Design review of a minibinder against TsaE

The target is the tRNA threonylcarbamoyladenosine biosynthesis protein TsaE from the Patescibacteria group: MKRKIHSLSKSGSSARRVERASVGMTRVRNVHDWPSVARDIATKLRPGSVLALQGPLGAGKTTFVQALASVLGATRVPKSPTFSMLRTYRVHRGPIRRLLHVDAYRIEHERDLAPLDLDVELSEPGTALVLEWPENVKKWLARRPHATLVIRIQKDGRTARLSR

The starting design is a helical minibinder of 75 residues: PFSPANERMLELIAAAADESEHGDAIGQVRRQVRHRLEKNPGRSAREVLREIVAYMEATYGPAEPLDELRAVAAQ

Modelled complex:
């Protein structure tokens, strides 16, 4: 393929593809690289933001969430999840005041999210959501704007790419 | 604004959240009660609270914050 070339992208296609590749891709060689990824993501979060984390088991999704909460100024890590799948971080840097972390790994049916009533939670001032295992809640995500951080395991670490 | 009985129930839930190690969970339920009352102001906050607690228990199983919320509903 001229394929990696621009044969089908006489216009905005090429520009978008190049921009996406250059802006969103970060190499994570070890656990100490997550804070810089988290700092970048933090500059993009606004009240009402939803960030999906896509990647295999063991990719570092929960470690990333902890780094993000720390960058946002969390002073305490919740000891245990509320209702088994939700953790709430109190944060104080920037416009975010609460970071909700939902781990949908054990969701068998998407309706199992319903008692959490995440739309009400997201309407609270200063609230952002990070969601692990977005493939288990596709319909819920499709009804709202969100970004996805795609984490892939590589031979010598991970890559993390933010997509819109 | 809500009826005096509904306002008092919302205050009792807020007080329980302040006193509990599960305050985030209890506060979440308080927000759900308030939201449902905003959509249907003629409902009783106590009945709405009981419904939410039952729904969460049926979906997620028993939990200490649900026991605490039941105690609030009995007041």
């Amino acid at each position: 393929m001229k394929r990696k070339i621009h044969s089908l992208s006489k216009s905005g296609s090429s520009a978008r593809r190049v921009e996406r590749a250059s802006v969103g891709m970060t190499r994570v060689r070890n656990v100490h690289d997550w804070p810089s990824v988290a700092r970048d993501i933090a500059t993009k979060l606004r009240p009402g933001s939803v960030l999906a984390l896509q990647g295999p088991l063991g990719a570092g999704k929960t470690t990333f969430v902890q780094a993000l909460a720390s960058v946002l100024g969390a002073t305490r890590v919740p000891k245990s999840p509320t209702f088994s799948m939700l953790r709430t971080y109190r944060v104080h840097r920037g416009p975010i005041r609460r970071l909700l972390h939902v781990d949908a790994y054990r969701i068998e049916h998407e309706r199992d999210l319903a008692p959490l009533d995440l739309d009400v939670e997201l309407s609270e001032p200063g609230t952002a959501l990070v969601l692990e295992w977005p493939e288990n809640v596709k319909k819920w995500l499709a009804r709202r704007p969100h970004a996805t951080l795609v984490i892939r395991i590589q031979k010598d670490g991970r890559t993390a790419r933010l997509s819109r | 604004p809500f009826s005096p009985a509904n306002e008092r129930m919302l205050e009792l839930i807020a007080a329980a959240a302040d006193e509990s190690e599960h305050g985030d969970a209890i506060g979440q339920v308080r927000r759900q009660v308030r939201h449902r009352l905003e959509k249907n102001p003629g409902r009783s906050a106590r009945e709405v609270l009981r419904e939410i607690v039952a729904y969460m228990e049926a979906t997620y199983g028993p939990a200490e914050p649900l026991d605490e919320l039941r105690a609030v509903a009995a007041q």

The site on the target has a hydrophobic middle formed by F83, M85, P115 and L116, with charged residues around it, including R90, D112, D117, E121 and E124. The binder meets it mainly through helices 2 and 3, while helix 4 reaches the target's F83. All structures here are computed, as is every judgment of whether binding rises, falls or holds; nothing is measured.

1. The mutant with Y55F and P65Y is predicted to bind much more weakly than the starting design, which remains the working design. Binder Y55, in helix 3, rests on target A114 and P115, while P65, in helix 4, only grazes target F83. The mutant cannot be placed reliably, so its contacts are unknown and this pair alone implicates neither replacement.

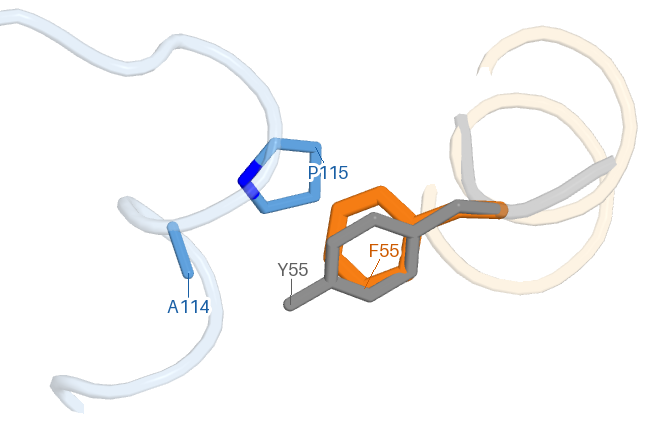
Y55F is overlaid on the earlier design's pose near target A114 and P115, with the old side chain gray, the new one orange and the target's residues blue. Each close-up shows one of several predicted models, with close polar atoms joined by dashes; the text counts only contacts that most of the models share.

2. With A16L and Q32N, the binder is predicted to bind more weakly. A16, in helix 1, has no steady partner on the target. Q32, in helix 2, hydrogen-bonds to the backbone of target P115 and lies against D117. The shorter asparagine may fall short of that backbone, but the pose is uncertain and A16L could also contribute.

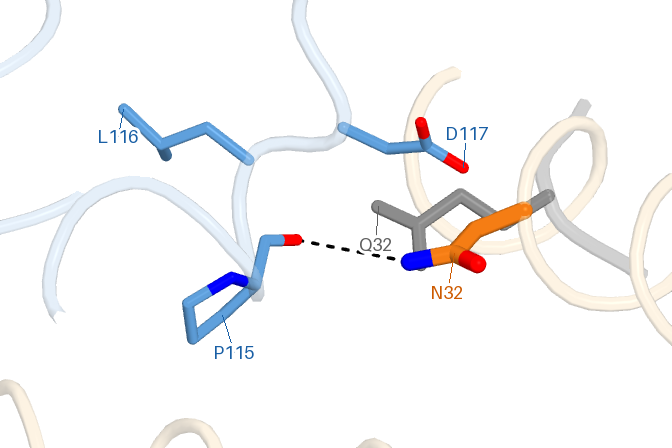
Q32N is shown with target P115, L116 and D117.

3. Q28T and Y60S give a mutant predicted to bind far more weakly. Binder Q28, in helix 2, hydrogen-bonds to the backbone of target L116 and touches E121. Y60, in helix 3, covers target F83, M85, P115 and L116 and hydrogen-bonds to the D112 backbone. No dependable pose emerges. Serine probably cannot fill the ring's place, though its effect is not separated from that of Q28T.

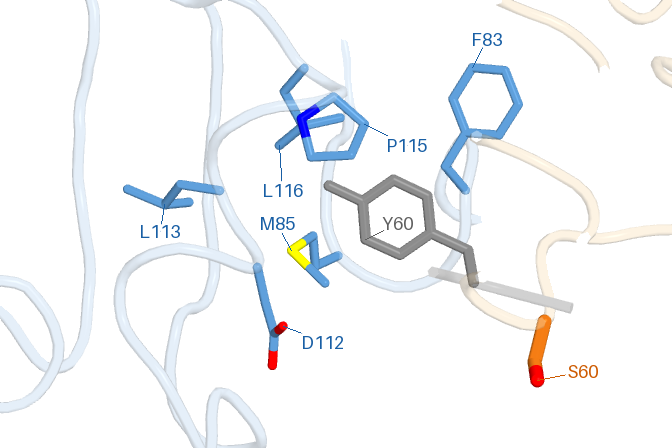
Y60S is overlaid on the earlier pose among target F83, M85, D112, L113, P115 and L116.

4. The mutant carrying D24N and M56Y is predicted to bind more weakly. Binder D24, in helix 2, meets target T88 and forms a salt bridge with R90, while M56, in helix 3, sits against target F83 and P115. Losing the charge or swapping a flexible chain for a bulky ring could each be costly, and the modelled complex is too uncertain to decide.

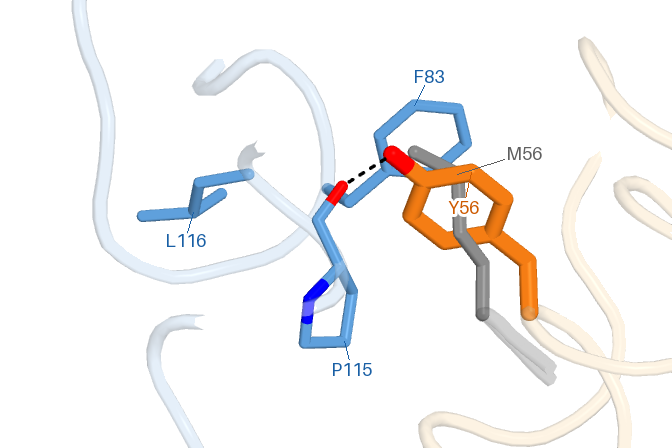
M56Y appears beside target F83, P115 and L116.

5. Y55F alone is predicted to bind about as tightly as the working design and is not kept. Phenylalanine touches target A114 and P115 just as tyrosine does, so the hydroxyl seems dispensable. This points to P65Y, alone or in combination, as the problem in the first mutant.

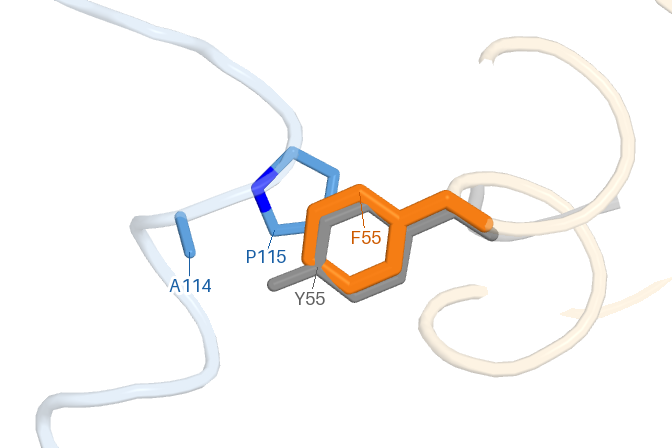
Y55F is shown with target A114 and P115.

6. The R31W mutant is predicted to bind much more weakly. From helix 2, R31 forms a salt bridge with target E121 and leans on E124, although it also lies near the target's like-charged R98. Tryptophan leaves no trustworthy pose. A flexible, positive side chain plausibly suits this acidic patch better than a large neutral ring.

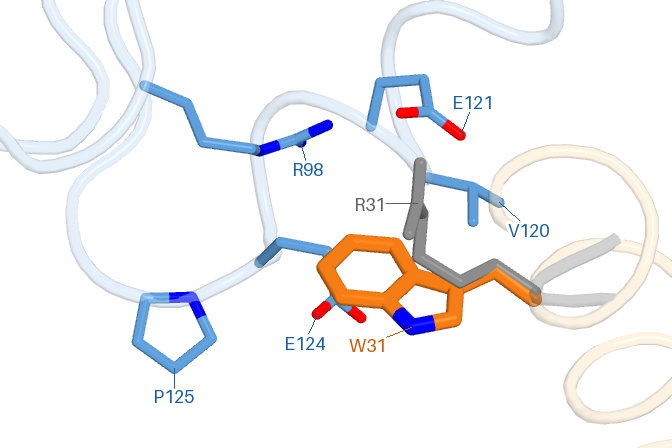
R31W is overlaid on the earlier pose near target R98, V120, E121, E124 and P125.

7. With R34E, the design is predicted to bind more weakly. Binder R34, also in helix 2, pairs with target E124. The new contacts cannot be read with confidence, but reversing the charge would be expected to turn that attraction into repulsion.

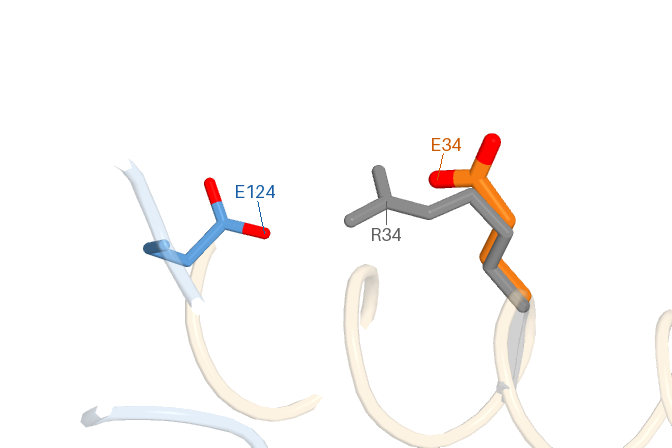
R34E is shown next to target E124.

8. L66Q yields a mutant predicted to bind far more weakly. Binder L66, in helix 4, lies against the ring of target F83, and the glutamine version has no reliable placement. The replacement may disturb that contact or the seating of helix 4, but the cause is unresolved.

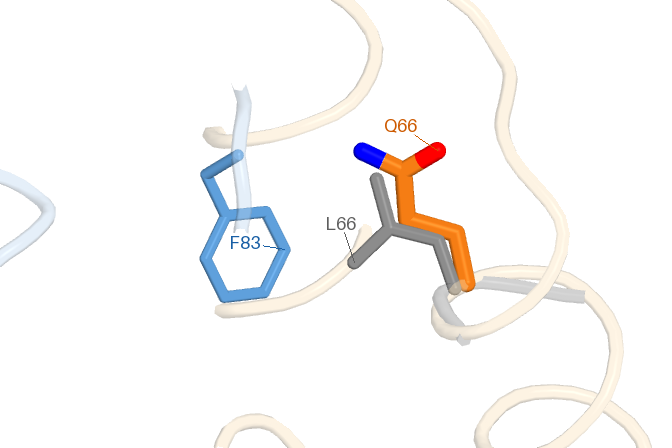
L66Q is overlaid on the earlier pose beside target F83.

9. Carrying Q32R and Y60F, the binder is predicted to bind more weakly. Both original residues hydrogen-bond to the target's backbone, Q32 at P115 and Y60 at D112. Phenylalanine lacks the hydroxyl and arginine has a different reach, so either bond could be lost. With the pose in doubt, the cost cannot be divided between them.

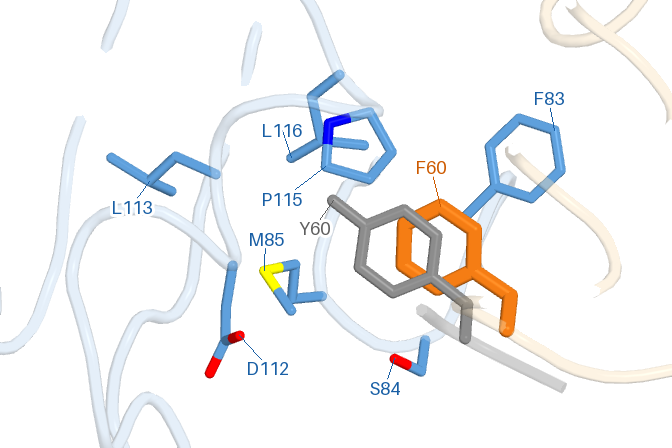
Y60F is shown among target F83, S84, M85, D112, L113, P115 and L116.

10. The D24H and T59N mutant is predicted to bind much more weakly. Histidine removes the negative charge that binder D24 offers target R90. In helix 3, asparagine takes away the methyl group of T59, which sits against target D112 and P115. Either loss could matter, and no convincing complex is available to distinguish them.

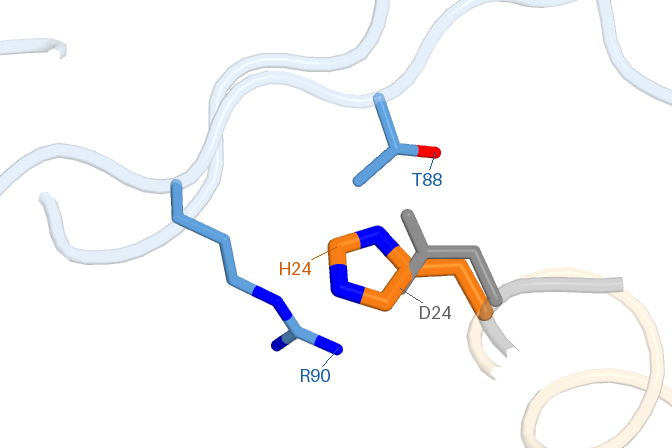
D24H is overlaid on the earlier pose near target T88 and R90.

11. With L66Y, the mutant is predicted to bind far more weakly. Tyrosine could in principle stack on target F83, the leucine's partner, but no settled pose supports that. Both an amide and an aromatic ring have now fared poorly here, suggesting that the position is sensitive to exact fit in the starting design.

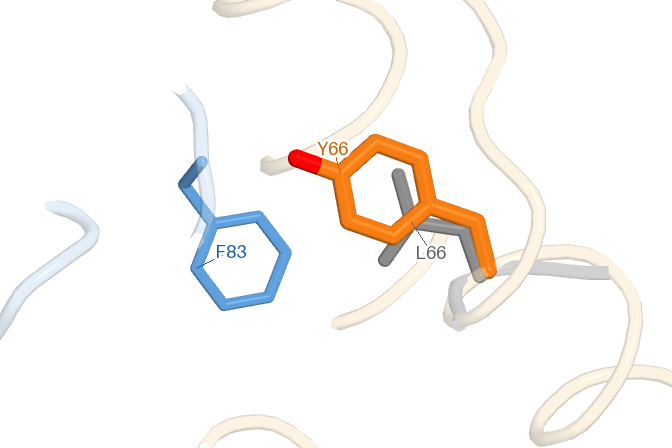
L66Y is overlaid on the earlier pose beside target F83.

12. Y55R with M56L is predicted to bind more tightly, and both replacements enter the working design. Binder R55 keeps the contact with target P115 but drops A114, and L56 meets target F83 and P115 as methionine does. Binder Q28 also gains a contact with F83. Leucine may seat the helices more snugly, and arginine may suit the acidic surroundings, although no new salt bridge appears. Neither can be credited alone.

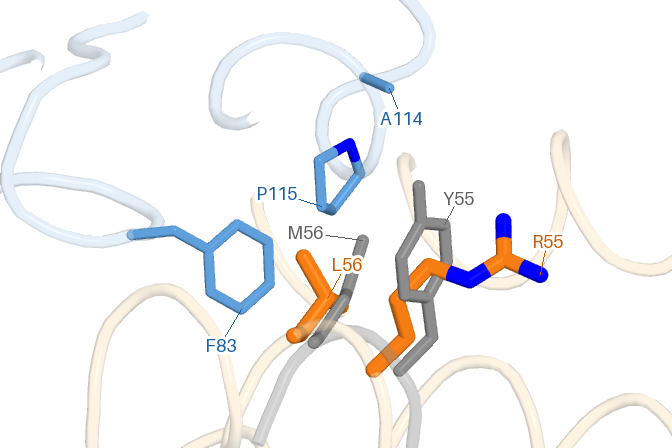
M56L and Y55R are shown with target F83, A114 and P115.

13. The L66N mutant is predicted to bind more tightly and becomes the working design. Asparagine only brushes target F83, where leucine lies against it, so the contacts do not explain the gain. Glutamine and tyrosine were tried before binder positions 55 and 56 changed, and the contrast may reflect that background as much as the side chain.

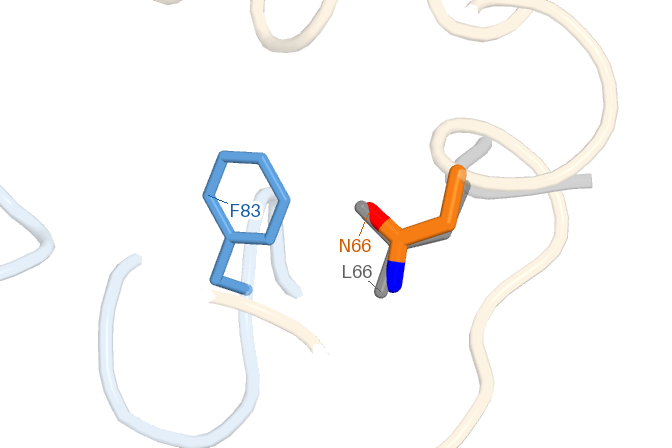
L66N is shown beside target F83.

14. Y60F, now by itself, is predicted to bind more weakly than the working design. The ring retains its contacts with target F83, S84, M85, P115 and L116, but the hydrogen bond to the D112 backbone disappears. That bond is the likely difference, so this hydroxyl seems useful in a way that the one on binder Y55 does not.

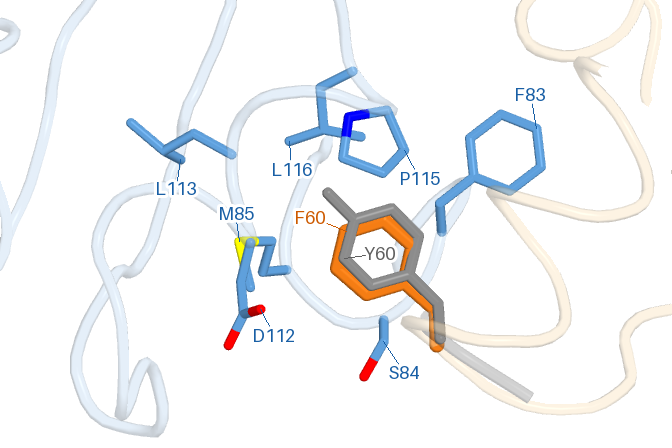
Y60F appears with target F83, S84, M85, D112, L113, P115 and L116.

15. With D24N and Q28R, the binder is predicted to bind much more weakly. N24 still touches target T88 but loses the salt bridge to R90. R28 stays against target E121 and reaches L86, giving up F83 and the hydrogen bond to the L116 backbone. Binder A25 also loses target F83, and binder Y60 loses S84. Both the missing charge pair and a new charge beside the hydrophobic patch may contribute.

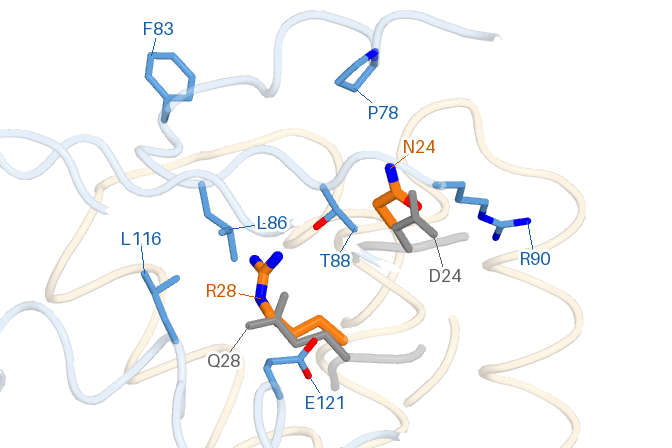
Q28R and D24N are shown with target P78, F83, L86, T88, R90, L116 and E121.

16. The R55H mutant is predicted to bind more weakly. Both side chains touch target P115, so the contacts offer no explanation. Arginine's length or charge may help near the target's acidic residues, but that is an inference.

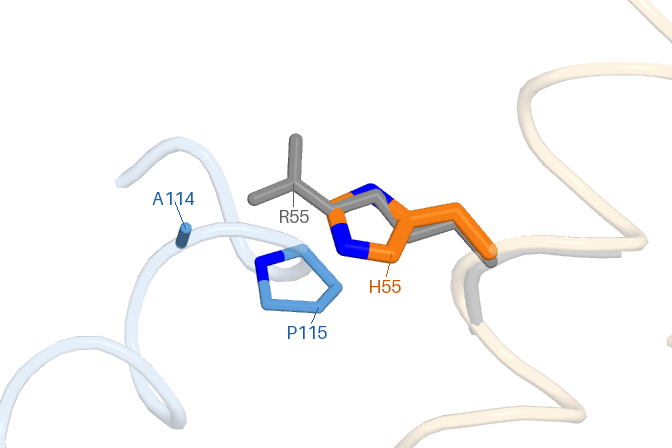
R55H is shown near target A114 and P115.

17. L56I is predicted to leave binding about the same, and leucine stays. Isoleucine holds on to target F83 and lets go of P115, suggesting that F83 is the more important partner for this position.

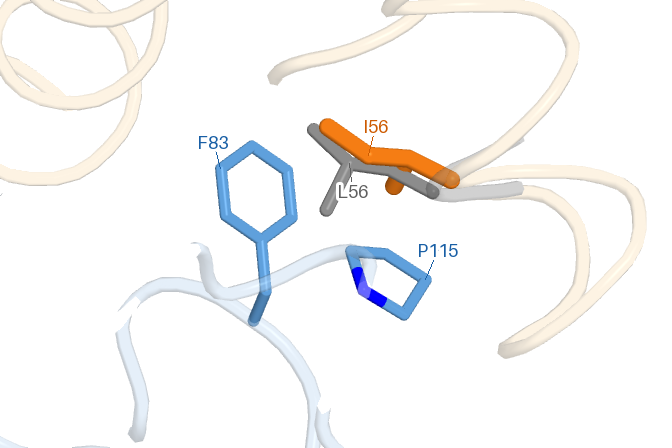
L56I is shown with target F83 and P115.

18. With Q28M, the mutant is predicted to bind much more tightly, and the replacement is kept. Methionine exchanges the hydrogen bond to the backbone of target L116 for packing against that residue, while still touching F83 and E121. Binder Y60 gains packing against target D112 and loses it at S84. An unbranched nonpolar chain probably matches the surface of F83 and L116 better than an amide, which must shed water to sit there.

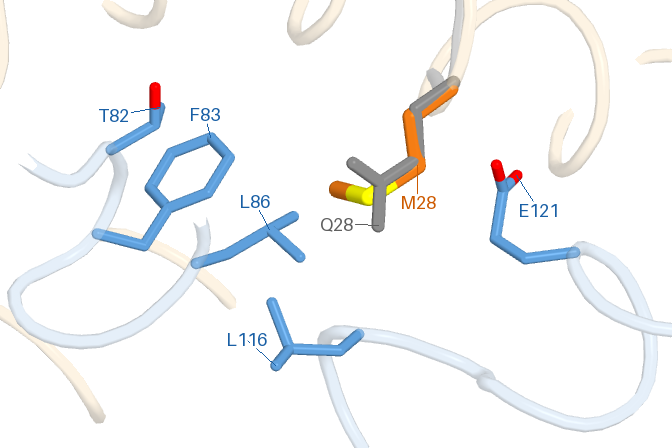
Q28M is shown among target T82, F83, L86, L116 and E121.

The best design overall carries Q28M, Y55R, M56L and L66N. Its interface is modelled with confidence, and it is predicted to bind much more tightly than the starting design.

Its sequence is: PFSPANERMLELIAAAADESEHGDAIGMVRRQVRHRLEKNPGRSAREVLREIVARLEATYGPAEPNDELRAVAAQ

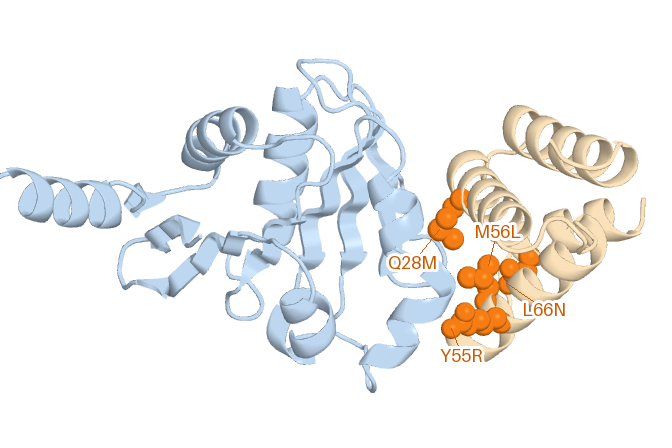
The whole final complex is shown with the target pale blue, the binder pale orange and the side chains that differ from the start as orange spheres.

The predictions favor a binder that covers target F83, P115 and L116 with well-fitted nonpolar side chains. On the binder, that means methionine at 28, leucine or isoleucine at 56, and tyrosine at 60, whose hydroxyl also reaches the backbone of target D112. Binder A25, A63 and P65 complete the cover around F83, and T59 rests on target D112 and P115.

Around this core, the predictions favor complementary polar groups: binder D24 facing target R90, R31 facing target E121 and E124, and Q32 bonding to the target's backbone at P115 and L116. The case for D24 and Q32 rests only on paired replacements. Arginine is preferred to histidine at binder position 55 and to glutamate at 34, although the R34 salt bridge is not among the final contacts.

The replacements to avoid are those that remove or reverse these charges, strip the hydroxyl from Y60, or put tryptophan at 31 or tyrosine at 66, and probably at 65. Asparagine is favored at 66 alongside R55 and L56, but without a clear structural reason that preference may not transfer to another design.